The starting design is an antibody Fv directed at a DUF2917 domain-containing protein from Fluviibacter phosphoraccumulans. Every structure and every change in binding described here comes from a computational model, not from experiment.

Target: MSWIIQRICPRENSVYLVKESTGVIRQISVPGAESATIEGGNVLIQCKTGFSWLVNPDTGSRRRFQAAI

Starting design: VH: QVQLVQSGAEVKETGESLNISCKVSGNSFTDYFISWVRQMPGNGLEWMGRIYPGDSDTNYRPSFQGHVTISADKSTSTAYLQWRSLKASDTAMYYCARGVVERVAGYIDYGPLDIWGQGTMVTVSS VL: EIVMTQSPLTLPVTPGAPASISCRSSQSPLDSNGKPLVDWYLQKPGQSPQLLIYLNSNRASGVPDRFSGSGSGTDFTLKISRVEAEDVGVYYCMQVSPGYDFGQGTRLEIK

Predicted structure:
């Protein structure tokens, strides 16, 4: 896993990732973003509505699902 | 090794157009974003926007959106900063700088600005 | 856009003495479950800016180990353990928001 969470900015609907090897910061826009974690090489983003997104940080592919364990 | 060489100083009047350039020598023109940074006289650094030369994807600081145009020419490895109509407040030193990037369409990346051009002084008189 | 506030704005230092430059981000505490990070740039007199530190504490290529950085929350610090004459210039912190947001600069001077 080459990306870690740099910060989450709910007001901007954004999650910022950083690649420690390069110092690159990547902005991901997700409406309603409230919190995020790294799960199995992907970014799990929890939204205010109770839904979550699982985002591949390298490809941009994403899938929405219900926020549950 | 890698160098960013900017065009020479400019003295202009308000309302004139201007195009300044930043030529990248060495390798990797399409492996990096090229940013433009303004430094007004006696002031600090202000990022204006950047371009990925590989596909011309461009992002601007909102305060510069519509005032300047950032472009690139892959065949000459050159990035440009352009004004259609200069204002006296455009008087400043302008730097280009490269940022490390791993380009994925739809994402916005910001790498450290690890190599800078020498600067282009633009003076705009009214 | 965020505001990066540096302190002090001018820092006169005796050669060989330590120096410390502070940088504070206006970024909301609601962003706190991430890793707060800044980069530092140095602009020597008459020169272009150069990358000094990235990701709080990583020295860019060729940067002497007398430079170190740290930070937590919204507060970030650049330290020079023993100032040399070649360290004179303006130091800028920077944080990515949308774009690159630089602090106003700290001018390091030899007194």
């Amino acid at each position: 896993m080459s990306w870690i969470i740099q910060r989450i900015c709910p007001r901007e609907n954004s999650v910022y990732l950083v690649k420690e090897s390069t110092g690159v910061i990547r902005q991901i826009s997700v409406p309603g973003a409230e919190s995020a974690t790294i799960e199995g090489g992907n970014v799990l983003i929890q939204c205010k509505t109770g839904f979550s997104w699982l985002v591949n940080p390298d490809t941009g592919s994403r899938r929405r699902f219900q926020a549950a364990i | 090794q890698v160098q960013l060489v900017q065009s020479g100083a400019e003295v202009k009047e308000t309302g004139e157009s201007l195009n300044i350039s930043c030529k990248v020598s060495g390798n990797s023109f399409t492996d990096y974003f090229i940013s433009w940074v303004r430094q007004m006289p006696g002031n600090g650094l202000e990022w204006m926007g950047r371009i990925y030369p590989g596909d011309s994807d461009t992002n601007y600081r909102p305060s510069f959106q519509g005032h300047v145009t950032i472009s690139a020419d892959k065949s000459t490895s050159t990035a440009y900063l352009q004004w259609r109509s200069l204002k006296a407040s455009d008087t400043a030193m302008y730097y280009c700088a490269r940022g490390v990037v791993e380009r994925v369409a739809g994402y916005i990346d910001y790498g450290p600005l690890d190599i800078w051009g020498q600067g282009t002084m633009v003076t705009v008189s009214s | 856009e965020i505001v990066m506030t540096q302190s002090p704005l001018t820092l006169p230092v005796t050669p060989g003495a330590p120096a410390s430059i502070s940088c504070r981000s206006s970024q909301s505490p609601l962003d706190s479950n991430g890793k707060p990070l800044v980069d530092w740039y140095l602009q020597k007199p008459g020169q272009s800016p150069q990358l000094l530190i990235y990701l709080n504490s990583n020295r860019a290529s060729g940067v002497p180990d007398r430079f170190s950085g740290s930070g937590s929350g919204t507060d970030f610090t650049l330290k020079i353990s023993r100032v040399e004459a070649e360290d004179v210039g303006v130091y800028y912190c920077m944080q990515v928001s949308p774009g690159y947001d630089f602090g106003q600069g700290t001018r390091l001077e030899i007194k």

Each chain is numbered sequentially, and residues not marked VH or VL belong to the target. CDR-H3 lies along the strand from Gly23 to Ile28, making backbone hydrogen bonds and salt bridges to Lys19 and Arg26. CDR-L1 meets a second strand at Ile5 and Gln6, while CDR-L2 and CDR-L3 touch Glu20 and Ile25, respectively. Each design is compared with its parent, the best design so far.

The first design combines VH Glu102Val, Tyr107Trp and Tyr110Lys with VL Asp31Asn, giving a large predicted loss. It cannot be docked with confidence, so only the parent's contacts offer clues. Valine cannot keep the salt bridge from VH Glu102 to Lys19, and tryptophan may crowd the space VH Tyr107 occupies between Arg26, Ile28, Pro57 and Gly60.

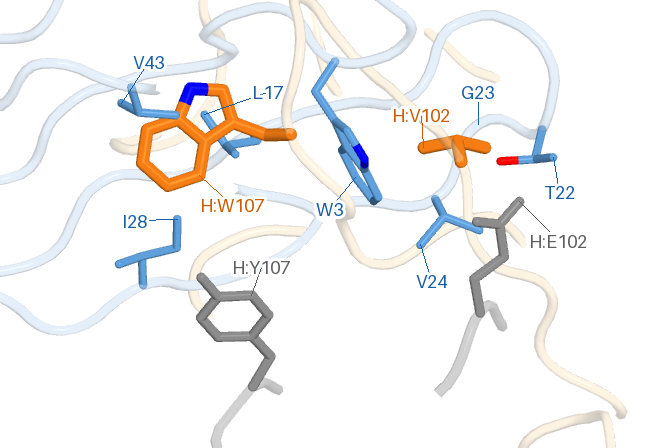
VH Tyr107Trp and Glu102Val laid onto the parent's pose near Trp3, Val24 and Ile28, with old side chains gray, new ones orange and target residues blue. Throughout, dashed lines are the polar contacts of just the one model drawn; the description keeps to bonds found in a majority of the models.

VH Asp109Ile with VL Ser97Glu brings a large predicted loss, again without a reliable pose. VH Asp109 rests on Val24 and pairs with Arg26, whereas VL Ser97 only grazes Arg7 and Tyr16. Removing the salt bridge is a plausible cause, though the added glutamate may contribute.

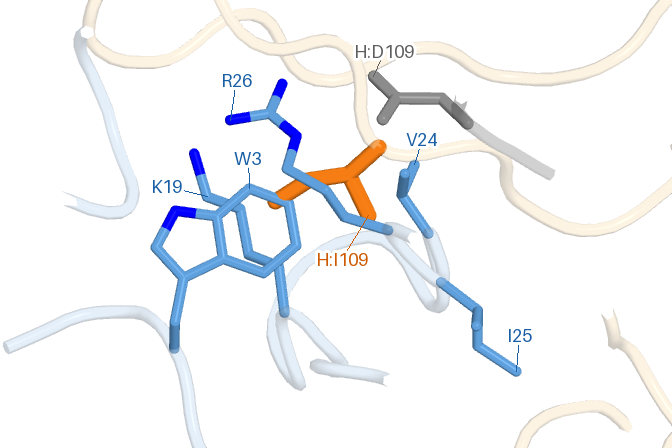
VH Asp109Ile laid onto the parent's pose near Val24, Ile25 and Arg26.

VH Tyr107Phe yields a predicted gain and becomes the parent. The ring still lies against Arg26, Ile28, Pro57 and Gly60, but the hydrogen bond to the Asn56 backbone is gone. That bond may not have repaid the cost of taking a hydroxyl out of water.

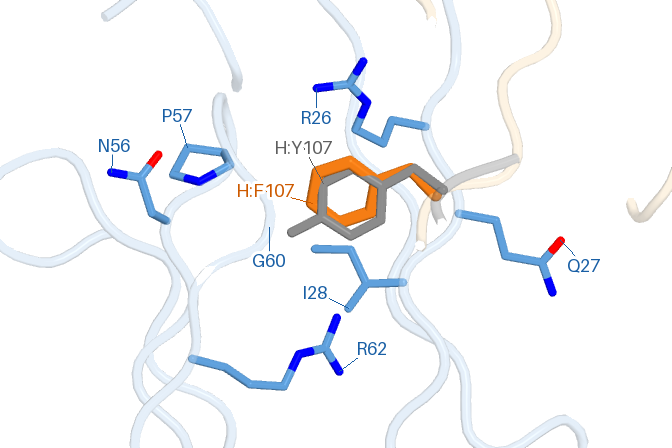
VH Tyr107Phe with Arg26, Ile28, Asn56, Pro57 and Gly60.

A predicted loss follows from VH Arg103Glu and Ile108Thr with VL Asp31Asn. VH position 103 has no stable contact in either form, and VH Thr108 keeps the backbone bond to Gln27. In this parent VL Asp31 bonds to the Ile8 backbone, touches Cys9 and forms a salt bridge with Arg11, while asparagine merely rests on Ile8. Those missing contacts are the likeliest explanation.

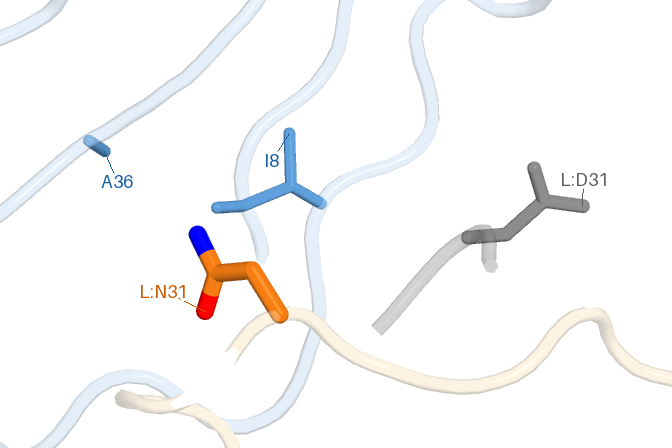
VL Asp31Asn near Ile8 and Ala36, with the parent laid onto the new pose.

Combining VH Ile108Pro with VL Gly34Arg and Asn58Arg produces a predicted gain, and all three are carried forward. The proline retains the backbone bond to Gln27 and now packs against that residue, perhaps also stiffening the loop. Where glycine hardly reached the target, VL Arg34 lies on Ile5, pairs backbones with Gln6 and bonds to the Ala36 backbone. VL Arg58 turns a glancing contact with Glu20 into a hydrogen bond to its backbone. Each edit adds contact, so none can take sole credit.

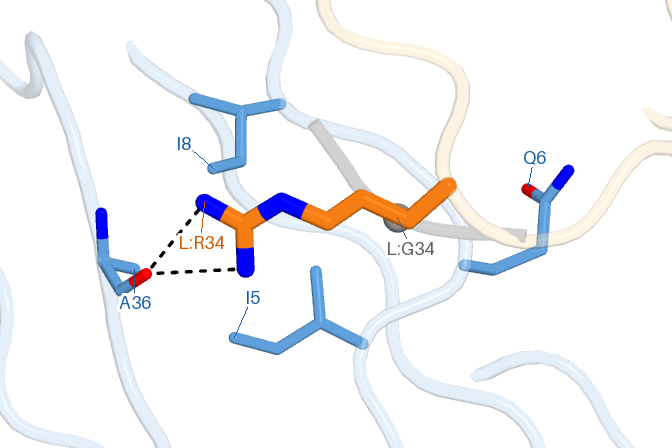
VL Gly34Arg with Ile5, Gln6, Ile8 and Ala36.

VH Val101Thr and Glu102Asp together give a predicted gain and define the new parent. VH position 101 only brushes Val24 before and after. The shorter acid at VH 102 gives up packing on Trp3, Lys19 and Val24 and a hydrogen bond to Thr22, but forms salt bridges with both Lys19 and Arg26. Better placement of the charge may outweigh the lost packing.

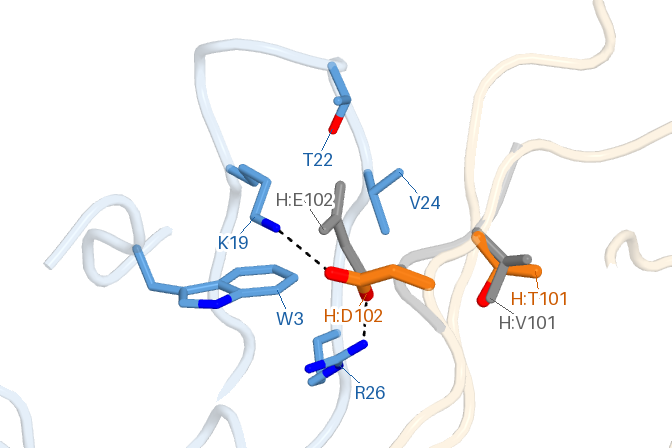
VH Glu102Asp and Val101Thr with Trp3, Lys19, Thr22, Val24 and Arg26.

With VH Tyr52Asp, Asp57Asn and Val104Pro plus VL Ser28Asp, the model predicts a gain, and all four are kept. The two CDR-H2 positions make no lasting contact, and VH position 104 continues to skim Asp58. VL Asp28 replaces serine's hydrogen bond to Arg11 with packing and a salt bridge, a natural match for this basic helical residue. It is the clearest candidate, although new packing also appears elsewhere, on Trp3, Gln6 and Tyr16.

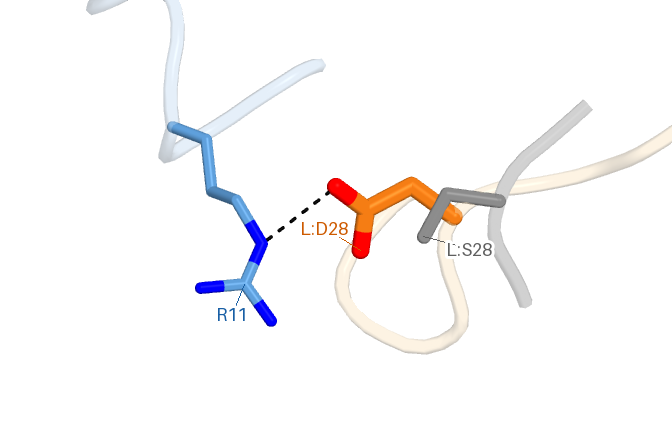
VL Ser28Asp with Arg11.

VH Asp109Glu, joined by VL Ser32Leu and Pro98Gly, results in a predicted loss. The glutamate preserves the Arg26 salt bridge, and the leucine keeps serine's contacts with Ile8. VL Gly98 exchanges packing on Tyr16 for a backbone hydrogen bond and may loosen CDR-L3. Elsewhere, VL Asp31 comes close to the like-charged Glu12 and VH Ala105 leaves Thr59. New polar contacts with Arg26 and Glu12 apparently do not compensate.

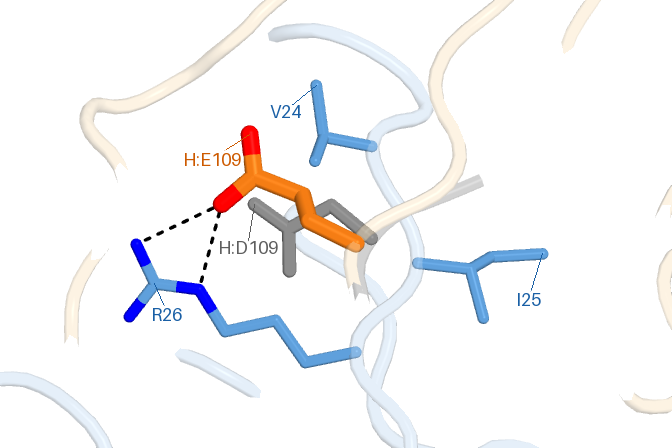
VH Asp109Glu with Val24, Ile25 and Arg26.

For VH Pro104Lys with VL Arg34Met and Lys35Ser, the prediction is a loss. VH Lys104 stays at the fringe of the interface. VL Met34 still covers Ile5 but lacks the bond to Ala36, and VL Ser35 gives up both the packing on Ile4 and the salt bridge to Glu20. Backbone bonds to Gln6 survive at both positions, suggesting that the basic side chains make a contribution of their own.

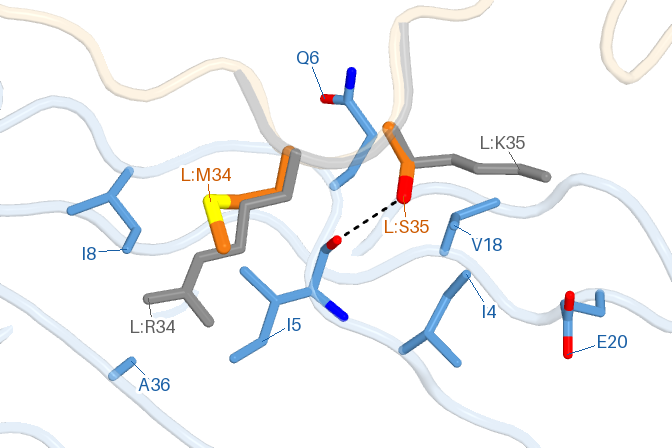
VL Lys35Ser and Arg34Met with Ile4, Ile5, Gln6, Glu20 and Ala36.

VL Arg34Thr, Lys35Gln and Val96Asn incur a large predicted loss. The threonine bonds to the Ile5 backbone in place of arginine's packing there and its reach to Ala36. Glutamine preserves lysine's packing but not its salt bridge to Glu20. VL Asn96 loses Tyr16 and sets a polar amide against Ile25, which may add to the cost of removing both charges.

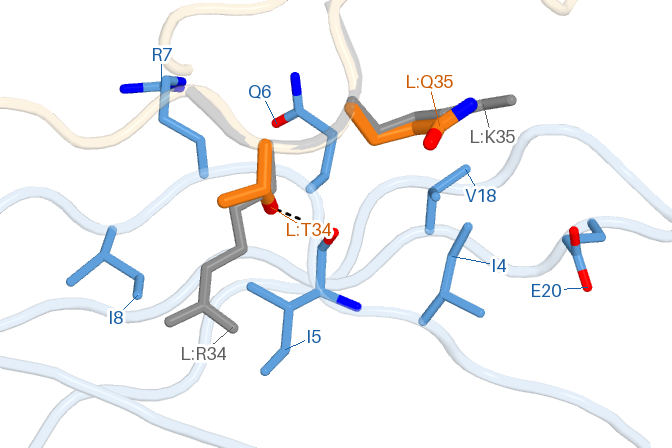
VL Lys35Gln and Arg34Thr with Ile4, Ile5, Gln6 and Glu20.

A large predicted loss accompanies VH Arg103Leu, Phe107Leu and Asp109Arg with VL Val96Thr, and no dependable pose emerges. Reversing the charge at VH 109 would oppose Arg26. Leucine may also fill the phenylalanine site less well, and threonine adds polarity beside Tyr16 and Ile25. These effects cannot be separated.

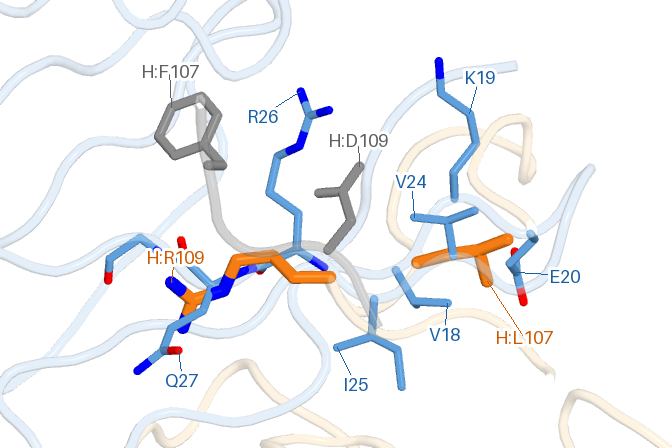
VH Phe107Leu and Asp109Arg laid onto the parent's pose near Val24, Arg26 and Ile28.

On its own, VH Tyr110Trp causes a predicted loss. It keeps the backbone bond to Ile25 and adds a hydrogen bond to Gln27. However, VL Asp28 and Leu30 no longer pack on Arg11, and VH Phe107 replaces VH Ala105 against Thr59. The larger ring may shift the whole Fv, trading distant contacts for a local one.

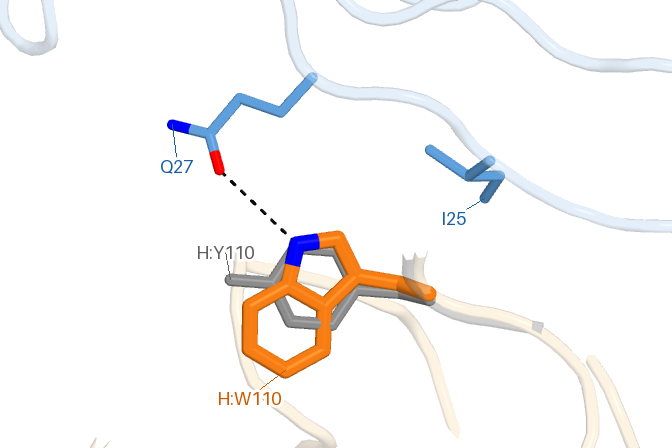
VH Tyr110Trp with Ile25 and Gln27.

VL Ser32Ala leaves predicted binding essentially unchanged, and the parent is retained. Alanine makes the same backbone bond and packing with Ile8, so the hydroxyl appears dispensable. VL Pro98 loses its contact with Tyr16 at no evident cost.

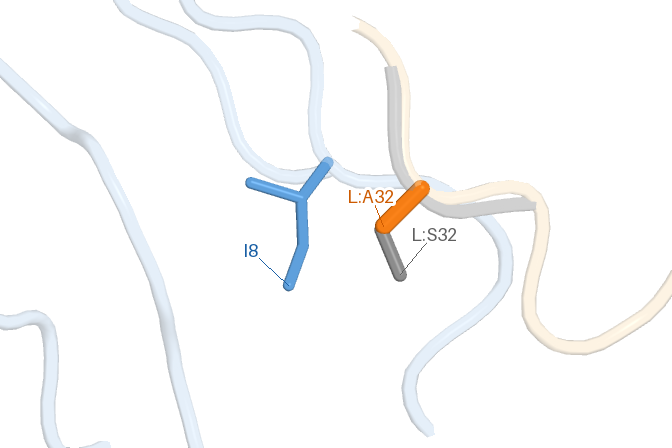
VL Ser32Ala with Ile8.

VH Val100Arg and Arg103Tyr, together with VL Ser32Tyr and Leu55Asn, lead to a large predicted loss and an uncertain pose. In the parent, VH Val100 sits on Val24 and VL Leu55 on Glu20 and Gly23. Charged or polar replacements may disrupt this close packing, although either new tyrosine could also interfere.

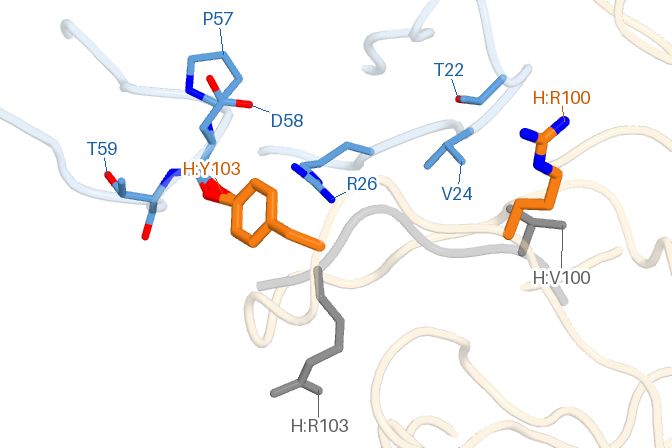
VH Arg103Tyr and Val100Arg with Thr22, Val24, Arg26 and Asp58.

The pair VH Pro112Gln and VL Leu37Glu carries a large predicted loss, with no trustworthy placement on the target. VH Pro112 lies against Gly23, and VL Leu37 against Gln6 and Val18. Both edits put polar groups into nonpolar contacts, and burying a carboxylate beside Val18 would probably be costly.

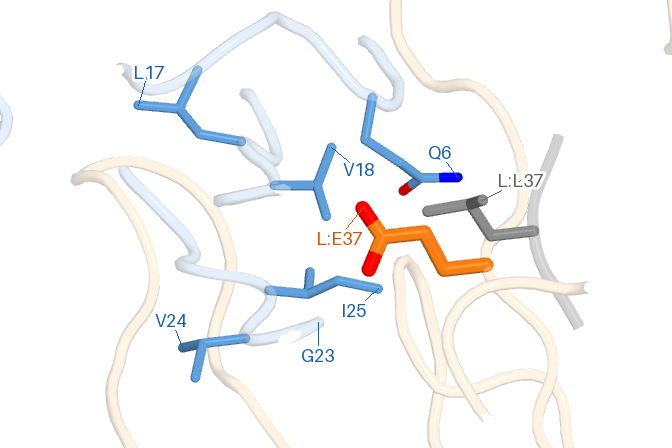
VL Leu37Glu laid onto the parent's pose near Gln6, Val18 and Gly23.

The best design overall is the seventh, which shows a large predicted gain over the start and a confidently modelled interface. It carries VH Tyr52Asp, Asp57Asn, Val101Thr, Glu102Asp, Val104Pro, Tyr107Phe and Ile108Pro, with VL Ser28Asp, Gly34Arg and Asn58Arg.

Final design: VH: QVQLVQSGAEVKETGESLNISCKVSGNSFTDYFISWVRQMPGNGLEWMGRIDPGDSNTNYRPSFQGHVTISADKSTSTAYLQWRSLKASDTAMYYCARGVTDRPAGFPDYGPLDIWGQGTMVTVSS VL: EIVMTQSPLTLPVTPGAPASISCRSSQDPLDSNRKPLVDWYLQKPGQSPQLLIYLNSRRASGVPDRFSGSGSGTDFTLKISRVEAEDVGVYYCMQVSPGYDFGQGTRLEIK

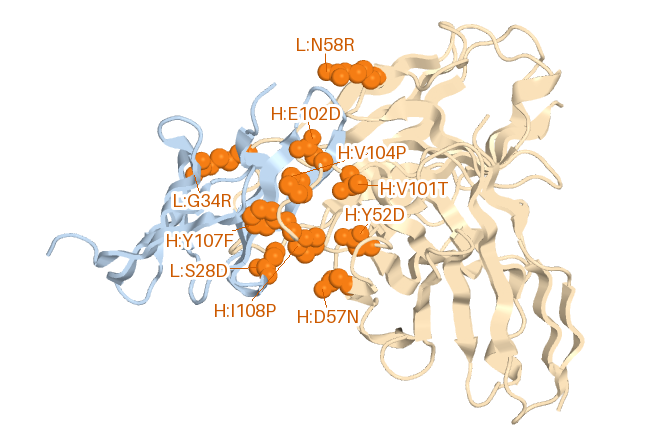
The final complex, with the target pale blue, the binder pale orange and side chains that differ from the start as orange spheres.

Against this target, the predictions favor backbone pairing along two strands, with VH 108 and 110 meeting Gln27 and Ile25, and VL 32, 34 and 35 meeting Ile8 and Gln6. Around these bonds they favor matched charges: aspartates at VH 102, VH 109 and VL 28 for Lys19, Arg26 and Arg11, and lysine at VL 35 for Glu20. Arginines at VL 34 and 58 reach the target backbone, while VL 32 accepts either serine or alanine. Phenylalanine is preferred to tyrosine at VH 107, and nonpolar side chains appear to suit VH 100 and 112 and VL 37, 55 and 96.

The predictions argue against removing or reversing the paired charges, making the nonpolar contacts polar, or enlarging VH Tyr110 to tryptophan. Most of these preferences are inferred from grouped edits, but the single edits at VH 107 and 110 both show that an extra hydrogen bond need not improve predicted binding.